The target is an HTH iclR-type domain-containing protein from unclassified Elusimicrobiota, or possibly one domain of it. Its site is mostly helical, with nonpolar patches set among arginines and glutamates.

Target sequence: MKTCSEKFGLLLAHFFLGEREALTVSGAARLSGLRPREARVLLEILAQEGLLCAGGQGERTFLADTWSSRYRCCLKAYRRQVRTS

The starting design is a 92-residue minibinder: KKKKLTKKLSAAAKKFAKRMDRAFDSDDDDDDAAFKIFDSFKKGTEKVIDSPEAREYIEDPEKRKNFFAVYLLIFANEDNEEVIESFLEEMA

Every structure and binding effect described here is a computational prediction, not a measurement.

At the start, binder helices 1 and 2 meet the target's Arg35 to Glu49 stretch. Helices 4 and 5 lie along the target's Arg70 to Gln81, with helix 4 also reaching its N-terminal helix and Glu49. Each variant is built on the best design so far.

The first variant is Ile74Val, at a helix 4 position with no lasting target contact. Against the starting design, the predicted advantage goes to the variant, and Val74 is kept. Valine makes no lasting contact either, so the effect is presumably indirect. Binder Asp21 gains a hydrogen bond to the backbone of target Cys4, and binder Asn66 one to target Arg70, while binder Ala23 and Lys65 lose backbone hydrogen bonds.

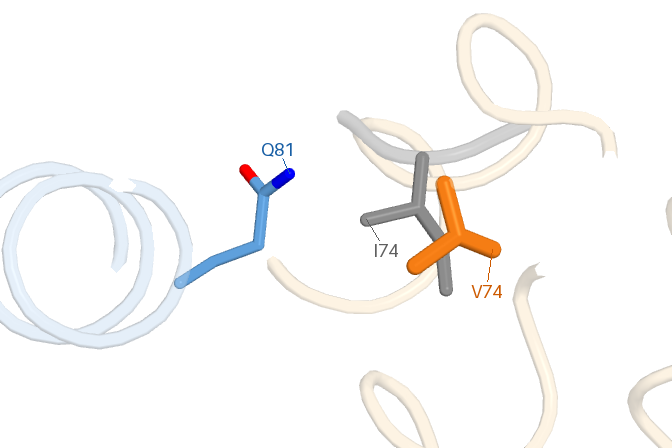
Ile74Val near target Gln81, with the old side chain in gray, the new one in orange and the target in blue. Only one of the repeated predictions is pictured each time, with dashes for its possible hydrogen bonds; the description keeps to bonds found in a majority of the models.

Asn66Trp + Phe87Val + Met91Tyr replaces a hydrogen-bond partner of target Arg70 and residues resting on target Ala77 and Cys73, respectively. One would expect this variant to bind more weakly than the best design so far, and it is dropped. Trp66 lies against target Ser69 and Cys73 without the hydrogen bond, while Val87 and Tyr91 only graze the old partners. Any of these losses could contribute.

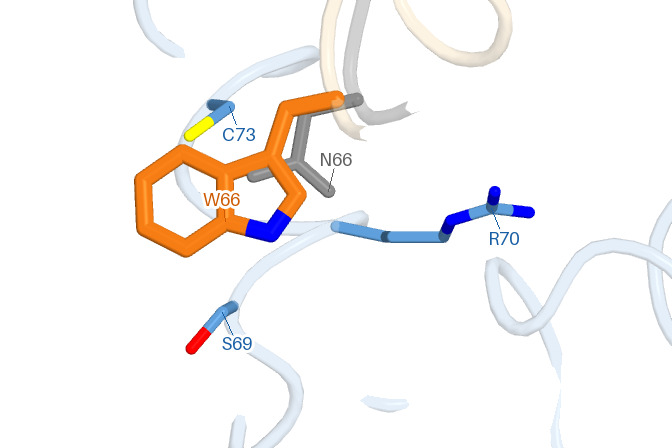
Asn66Trp with target Ser69, Arg70 and Cys73.

Asp21Glu lengthens a helix 1 residue that sits against target Cys4 and hydrogen-bonds to its backbone. We'd expect binding on par with the best design so far, so Asp21 stays. Glutamate merely brushes target Thr3 and Cys4, which suggests that the lost hydrogen bond contributes little.

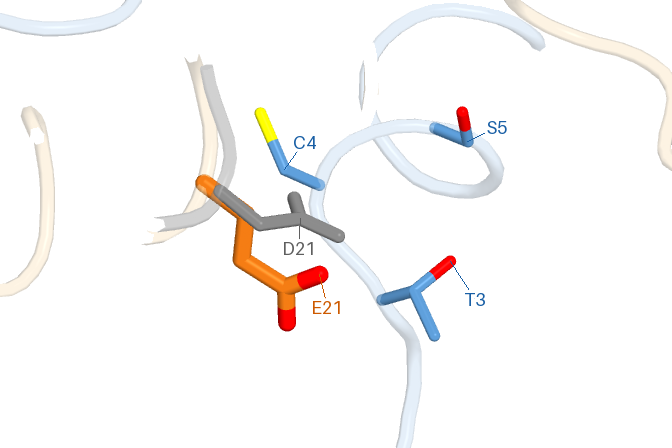
Asp21Glu beside target Thr3, Cys4 and Ser5.

Glu90Asp shortens a helix 5 residue lying against target Lys76. The prediction places it level with the best design so far, and it is not adopted. Asp90 forms a salt bridge with target Arg80 instead, apparently an even trade between basic neighbours.

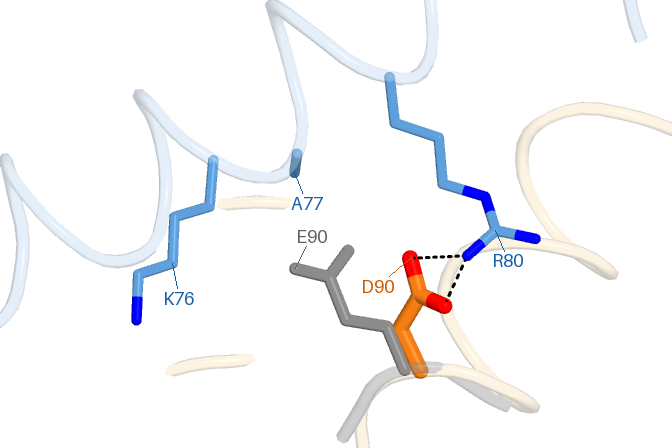
Glu90Asp with target Lys76, Ala77 and Arg80.

In Ala17Met + Phe38Tyr + Ala54Met, the original Ala17 grazes target Ser5, Phe38 rests on target Ile45 and Glu49, and Ala54 has no stable target contact. Introduce these and the result is a predicted improvement in binding, so all three carry forward. Met17 settles against target Cys4, Tyr38 keeps the ring's contacts while adding a hydrogen bond to target Glu49, and Met54 stays off the interface. The hydroxyl and the longer reach of Met17 are plausible contributors, but neither is tested alone.

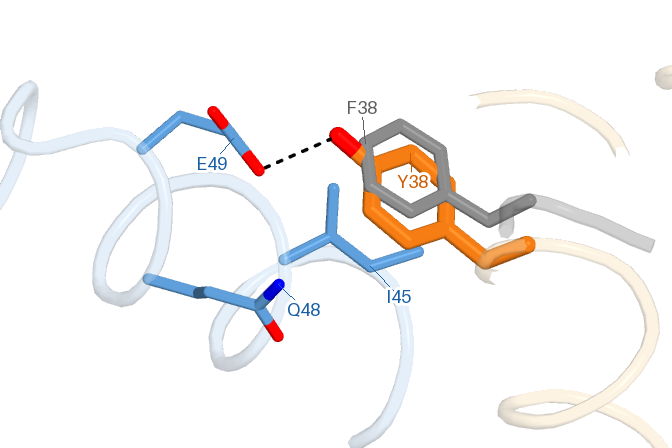
Phe38Tyr with target Ile45, Gln48 and Glu49.

Asp30Trp changes a loop residue in faint contact with target Arg37. Against the best design so far, predicted binding is a tie, and Asp30 remains. Tryptophan spreads over target Arg37, Glu38 and Val41, but the backbone of binder Phe24 loses a hydrogen bond to that arginine. The gains and losses may cancel.

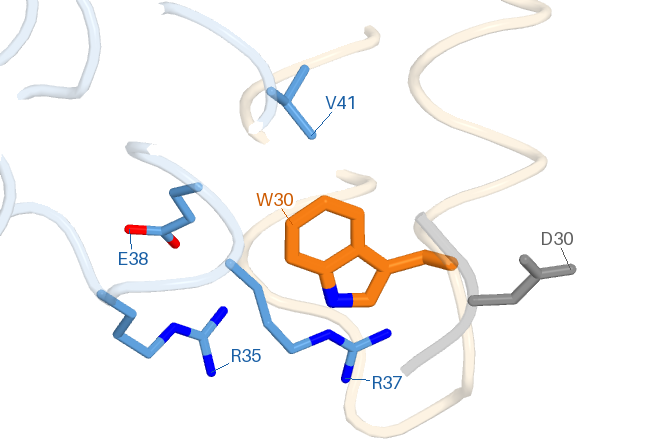
Asp30Trp with target Arg35, Arg37, Glu38 and Val41, the old binder overlaid on the new pose.

Asn66Phe replaces the helix 4 asparagine that hydrogen-bonds to target Arg70 and now also touches target Cys73. One would expect weaker binding than with the best design so far, and the variant is set aside. The ring contacts target Ser69, Arg70 and Cys73 but loses the hydrogen bond. Extra packing seems a poor substitute for a polar partner to the arginine.

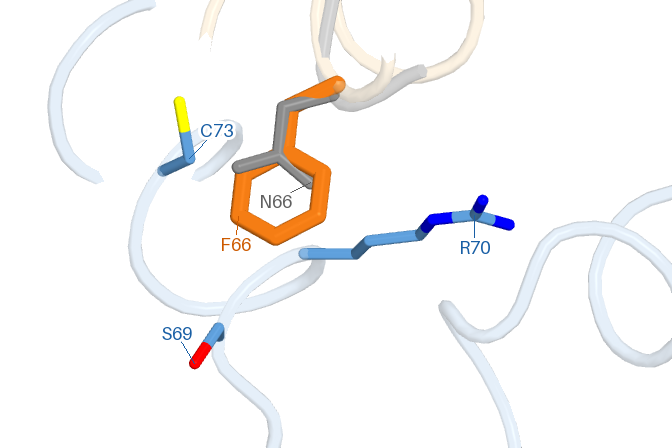
Asn66Phe beside target Ser69, Arg70 and Cys73.

Asn77Gln extends a binder loop residue that just reaches target Gln81. We'd expect binding to match the best design so far, which stays unchanged. Glutamine hydrogen-bonds to target Gln81, a gain perhaps offset as binder Glu78 loses a hydrogen bond to target Thr3 and binder Glu90 leaves target Ala77.

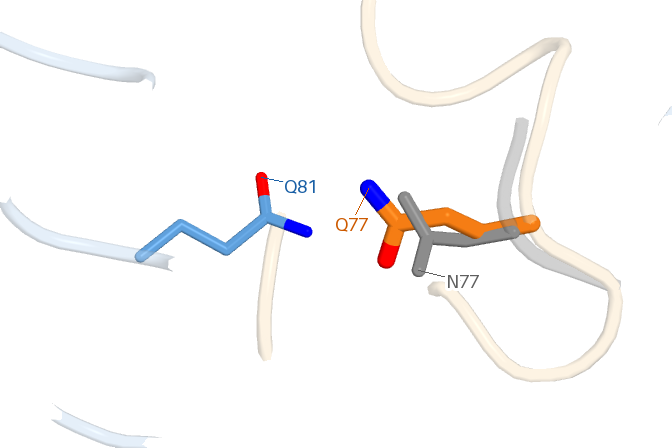
Asn77Gln with target Gln81.

Asn66Asp puts a charge on the residue that hydrogen-bonds to target Arg70 and touches target Cys73. Computed binding places it above the best design so far, and Asp66 is kept. The hydrogen bond becomes a salt bridge, the likely source of the gain: aspartate is about the size of asparagine and complements the arginine's positive charge. Elsewhere, binder Leu73 picks up target Phe16, and binder Met91 picks up target Cys73.

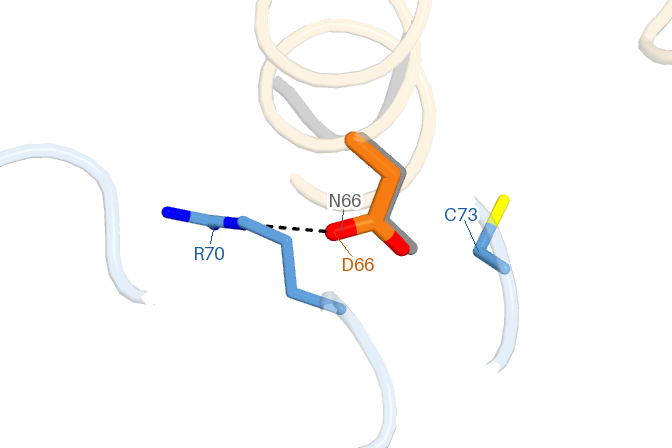
Asn66Asp with target Arg70 and Cys73.

Ser86Asp alters a helix 5 position with no regular partner on the target. Introduce it and there is no predicted shift in binding, so Ser86 stays. The aspartate only skims target Arg80 and forms no salt bridge, suggesting that an opposite charge nearby is not enough.

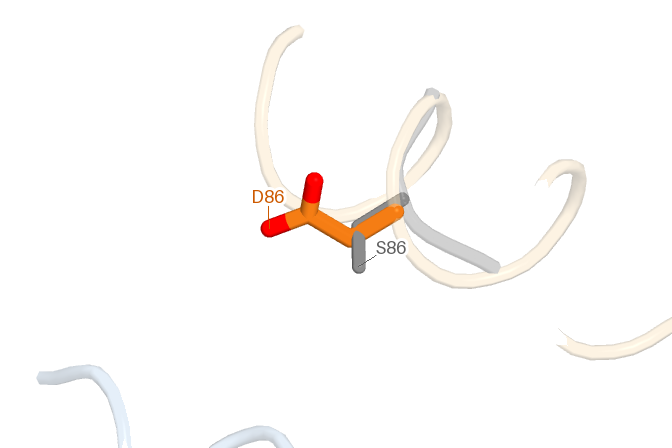
Ser86Asp, with no target residue close enough to draw.

In Lys8Gln + Phe68Arg + Val70Leu, binder Lys8 starts off the interface, Phe68 lies against target Glu49, and Val70 sits among target Cys73, Cys74 and Ala77. The predicted advantage goes to the best design so far, which is retained. Gln8 remains uninvolved, Arg68 adds a salt bridge to target Glu49, and Leu70 loses target Ala77. Binder Asp25 also loses its salt bridge to target Arg35. Leucine may fit poorly, or arginine may crowd binder Lys42, which no longer rests against target Glu49; the effects cannot be separated.

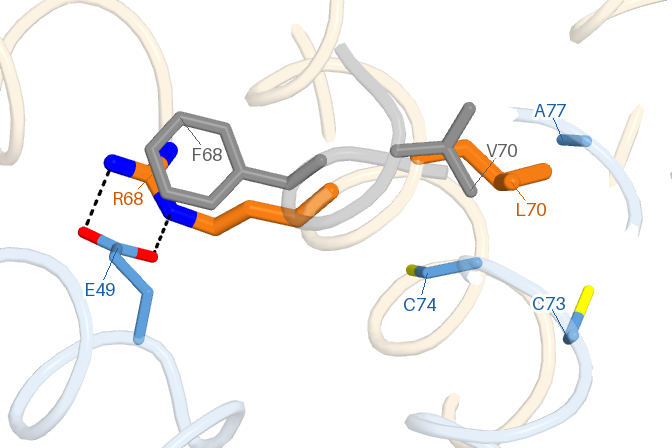
Val70Leu and Phe68Arg with target Glu49, Cys73, Cys74 and Ala77.

Phe75Gly changes a helix 4 residue whose ring meets target Phe8 and whose backbone hydrogen-bonds to target Ser5. One would expect it to bind less tightly than the best design so far, so Phe75 stays. Glycine holds neither contact, and binder Asp25, Leu72 and Met91 lose interactions too. The ring probably helps seat the binder as a whole, and glycine may also loosen the helix.

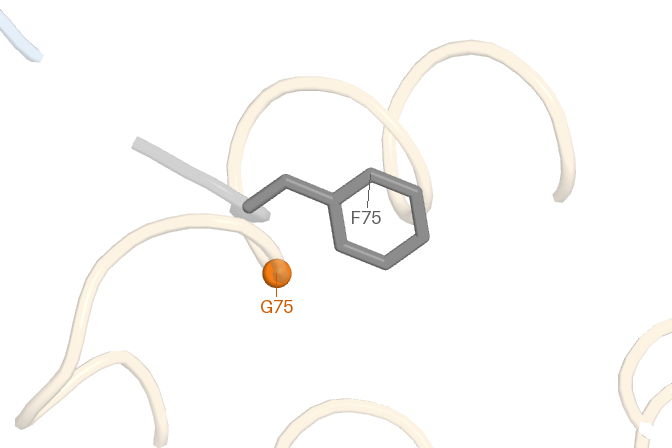
Phe75Gly, with the old binder overlaid on the new pose and no target residue near enough to show.

Val83Leu enlarges a helix 5 residue that lightly touches target Gln81. We'd expect binding comparable to the best design so far, and the mutation is not kept. Leucine makes fuller contact with that glutamine, but covering a polar side chain here appears to offer little.

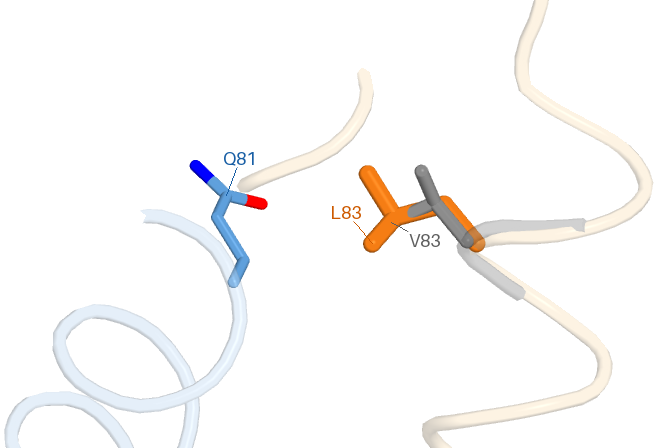
Val83Leu beside target Gln81.

Asp21Glu comes up again, now with Asp21 only brushing target Cys4. The prediction puts it level with the best design so far, and aspartate again remains. Glu21 has no persistent target contact, consistent with a peripheral position where either acid serves.

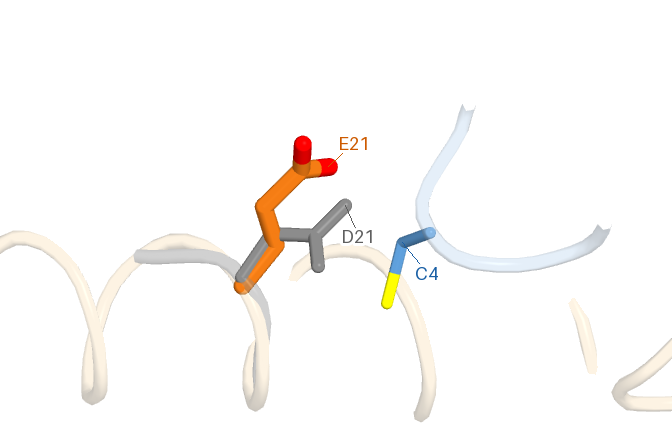
Asp21Glu with target Cys4.

In Phe16Gln + Lys65Asp + Ala69Glu, the binder's own Phe16 grazes target Ile45, Lys65 grazes target Arg70, and Ala69 sits against that arginine. Introduce these and what follows is a large predicted decline in binding, so none is kept. Gln16 and Asp65 have no lasting target contact. Glu69 touches target Arg70 without a salt bridge, and binder Asp66 loses its own. Clustered acids may disrupt that pairing, and removing the binder's Phe16 may weaken its fold, but no single cause is isolated.

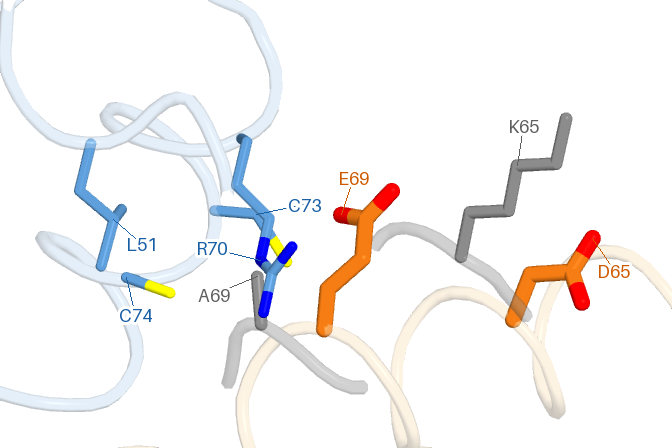
Ala69Glu and Lys65Asp with target Leu51, Arg70, Cys73 and Cys74.

Phe75Tyr adds a hydroxyl to the residue that meets target Phe8 and Ser5. In predicted binding, the advantage lies with the best design so far, which keeps phenylalanine. Tyrosine loses target Phe8 and scarcely reaches target Ser5, while binder Asp25 and Leu72 lose contacts as they do with glycine. The spot seems to need a nonpolar ring and to accommodate the hydroxyl poorly.

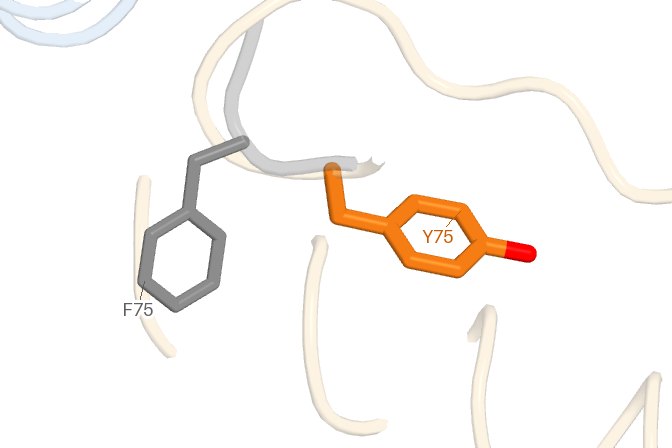
Phe75Tyr, with the old binder superposed on the new pose and no target residue within drawing range.

In Asp31Tyr + Val70Phe + Val83Ser, the original Asp31 forms a salt bridge with target Arg40, Val70 contacts target Cys73, Cys74 and Ala77, and Val83 skims target Gln81. One would expect far weaker binding than with the best design so far, and the variant is discarded. Tyr31 lies on target Arg40 and Val41 with no charge to offer, Phe70 loses target Ala77, and Ser83 hydrogen-bonds to target Gln81. The salt bridge from binder Asp25 to target Arg35 also goes. Lost charge pairs and excess bulk at binder position 70 are both plausible causes.

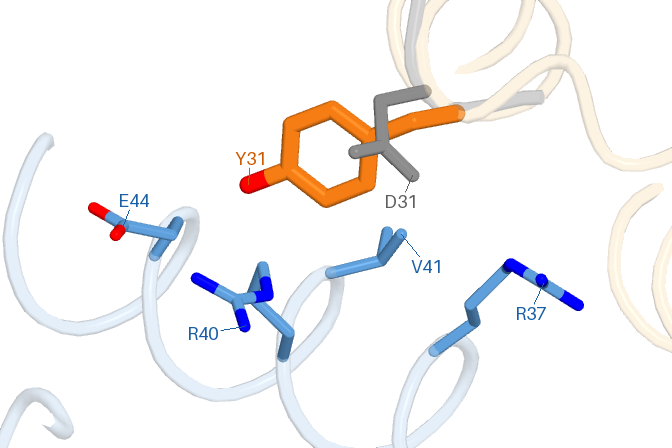
Asp31Tyr with target Arg37, Arg40, Val41 and Glu44.

Asp66Trp replaces the salt-bridge partner of target Arg70. We'd expect binding to be much weaker than that of the best design so far, so Asp66 stays. Tryptophan leans on target Ser69 and does not engage the arginine. Together with the other substitutions here, this points to the charge pair mattering more than added surface.

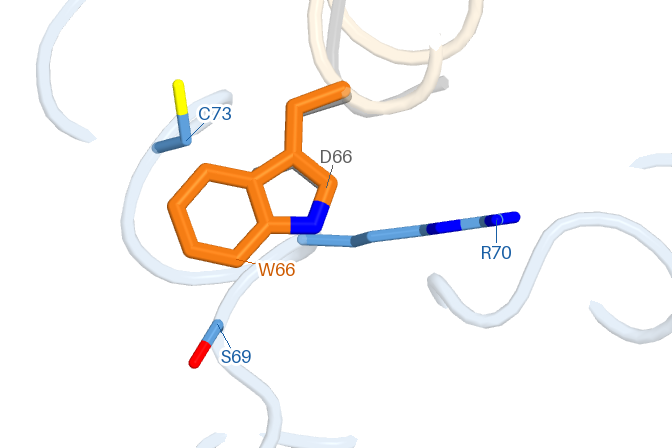
Asp66Trp with target Ser69, Arg70 and Cys73.

The best design overall carries Ala17Met + Phe38Tyr + Ala54Met + Asn66Asp + Ile74Val. It is predicted to bind far better than the starting design, and its interface is modelled with confidence.

Final sequence: KKKKLTKKLSAAAKKFMKRMDRAFDSDDDDDDAAFKIYDSFKKGTEKVIDSPEMREYIEDPEKRKDFFAVYLLVFANEDNEEVIESFLEEMA

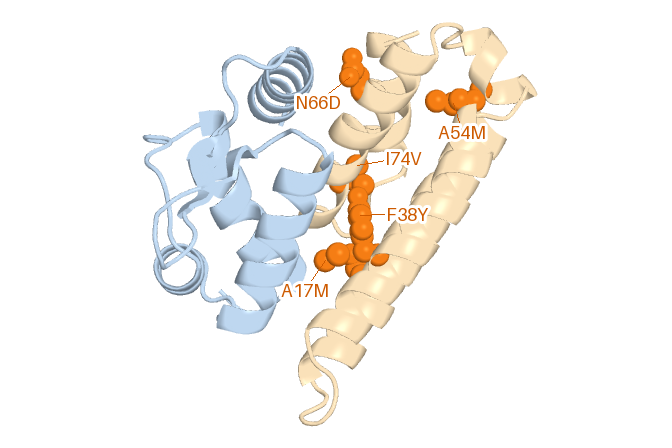
The final complex, with the target in pale blue, the binder in pale orange and side chains that differ from the start as orange spheres.

The predictions favor a binder that covers the target's nonpolar patches and places acids where they can pair with its arginines. The clearest case is binder position 66, facing target Arg70, where aspartate does better than asparagine and aromatic residues do worse. Binder Asp25, Asp31 and Glu90 likewise pair with target Arg35, Arg40 and Arg80, and aspartate serves about equally at position 90.

On helix 4, the predictions favor Phe75 against target Phe8, over either glycine or tyrosine, and valine over isoleucine at position 74. Binder Leu73 covers target Leu12, Phe16 and Tyr78. Small side chains appear to suit binder positions 69 and 70, though that evidence comes from combined mutations. Binder Phe24, Phe35 and Tyr38 supply rings along the target helix bearing Val41 and Ile45, while Tyr38 and Lys42 give target Glu49 polar partners. Tyr38 and Met17, which meets target Cys4, are supported only as a set with Met54.

The changes to avoid are aromatics at binder position 66, glycine or tyrosine at 75 and, less certainly, bulk at 70, extra acids around Asp66 or loss of the acid at 31. Added contacts at binder positions 30, 77, 83 and 86 bring no predicted benefit.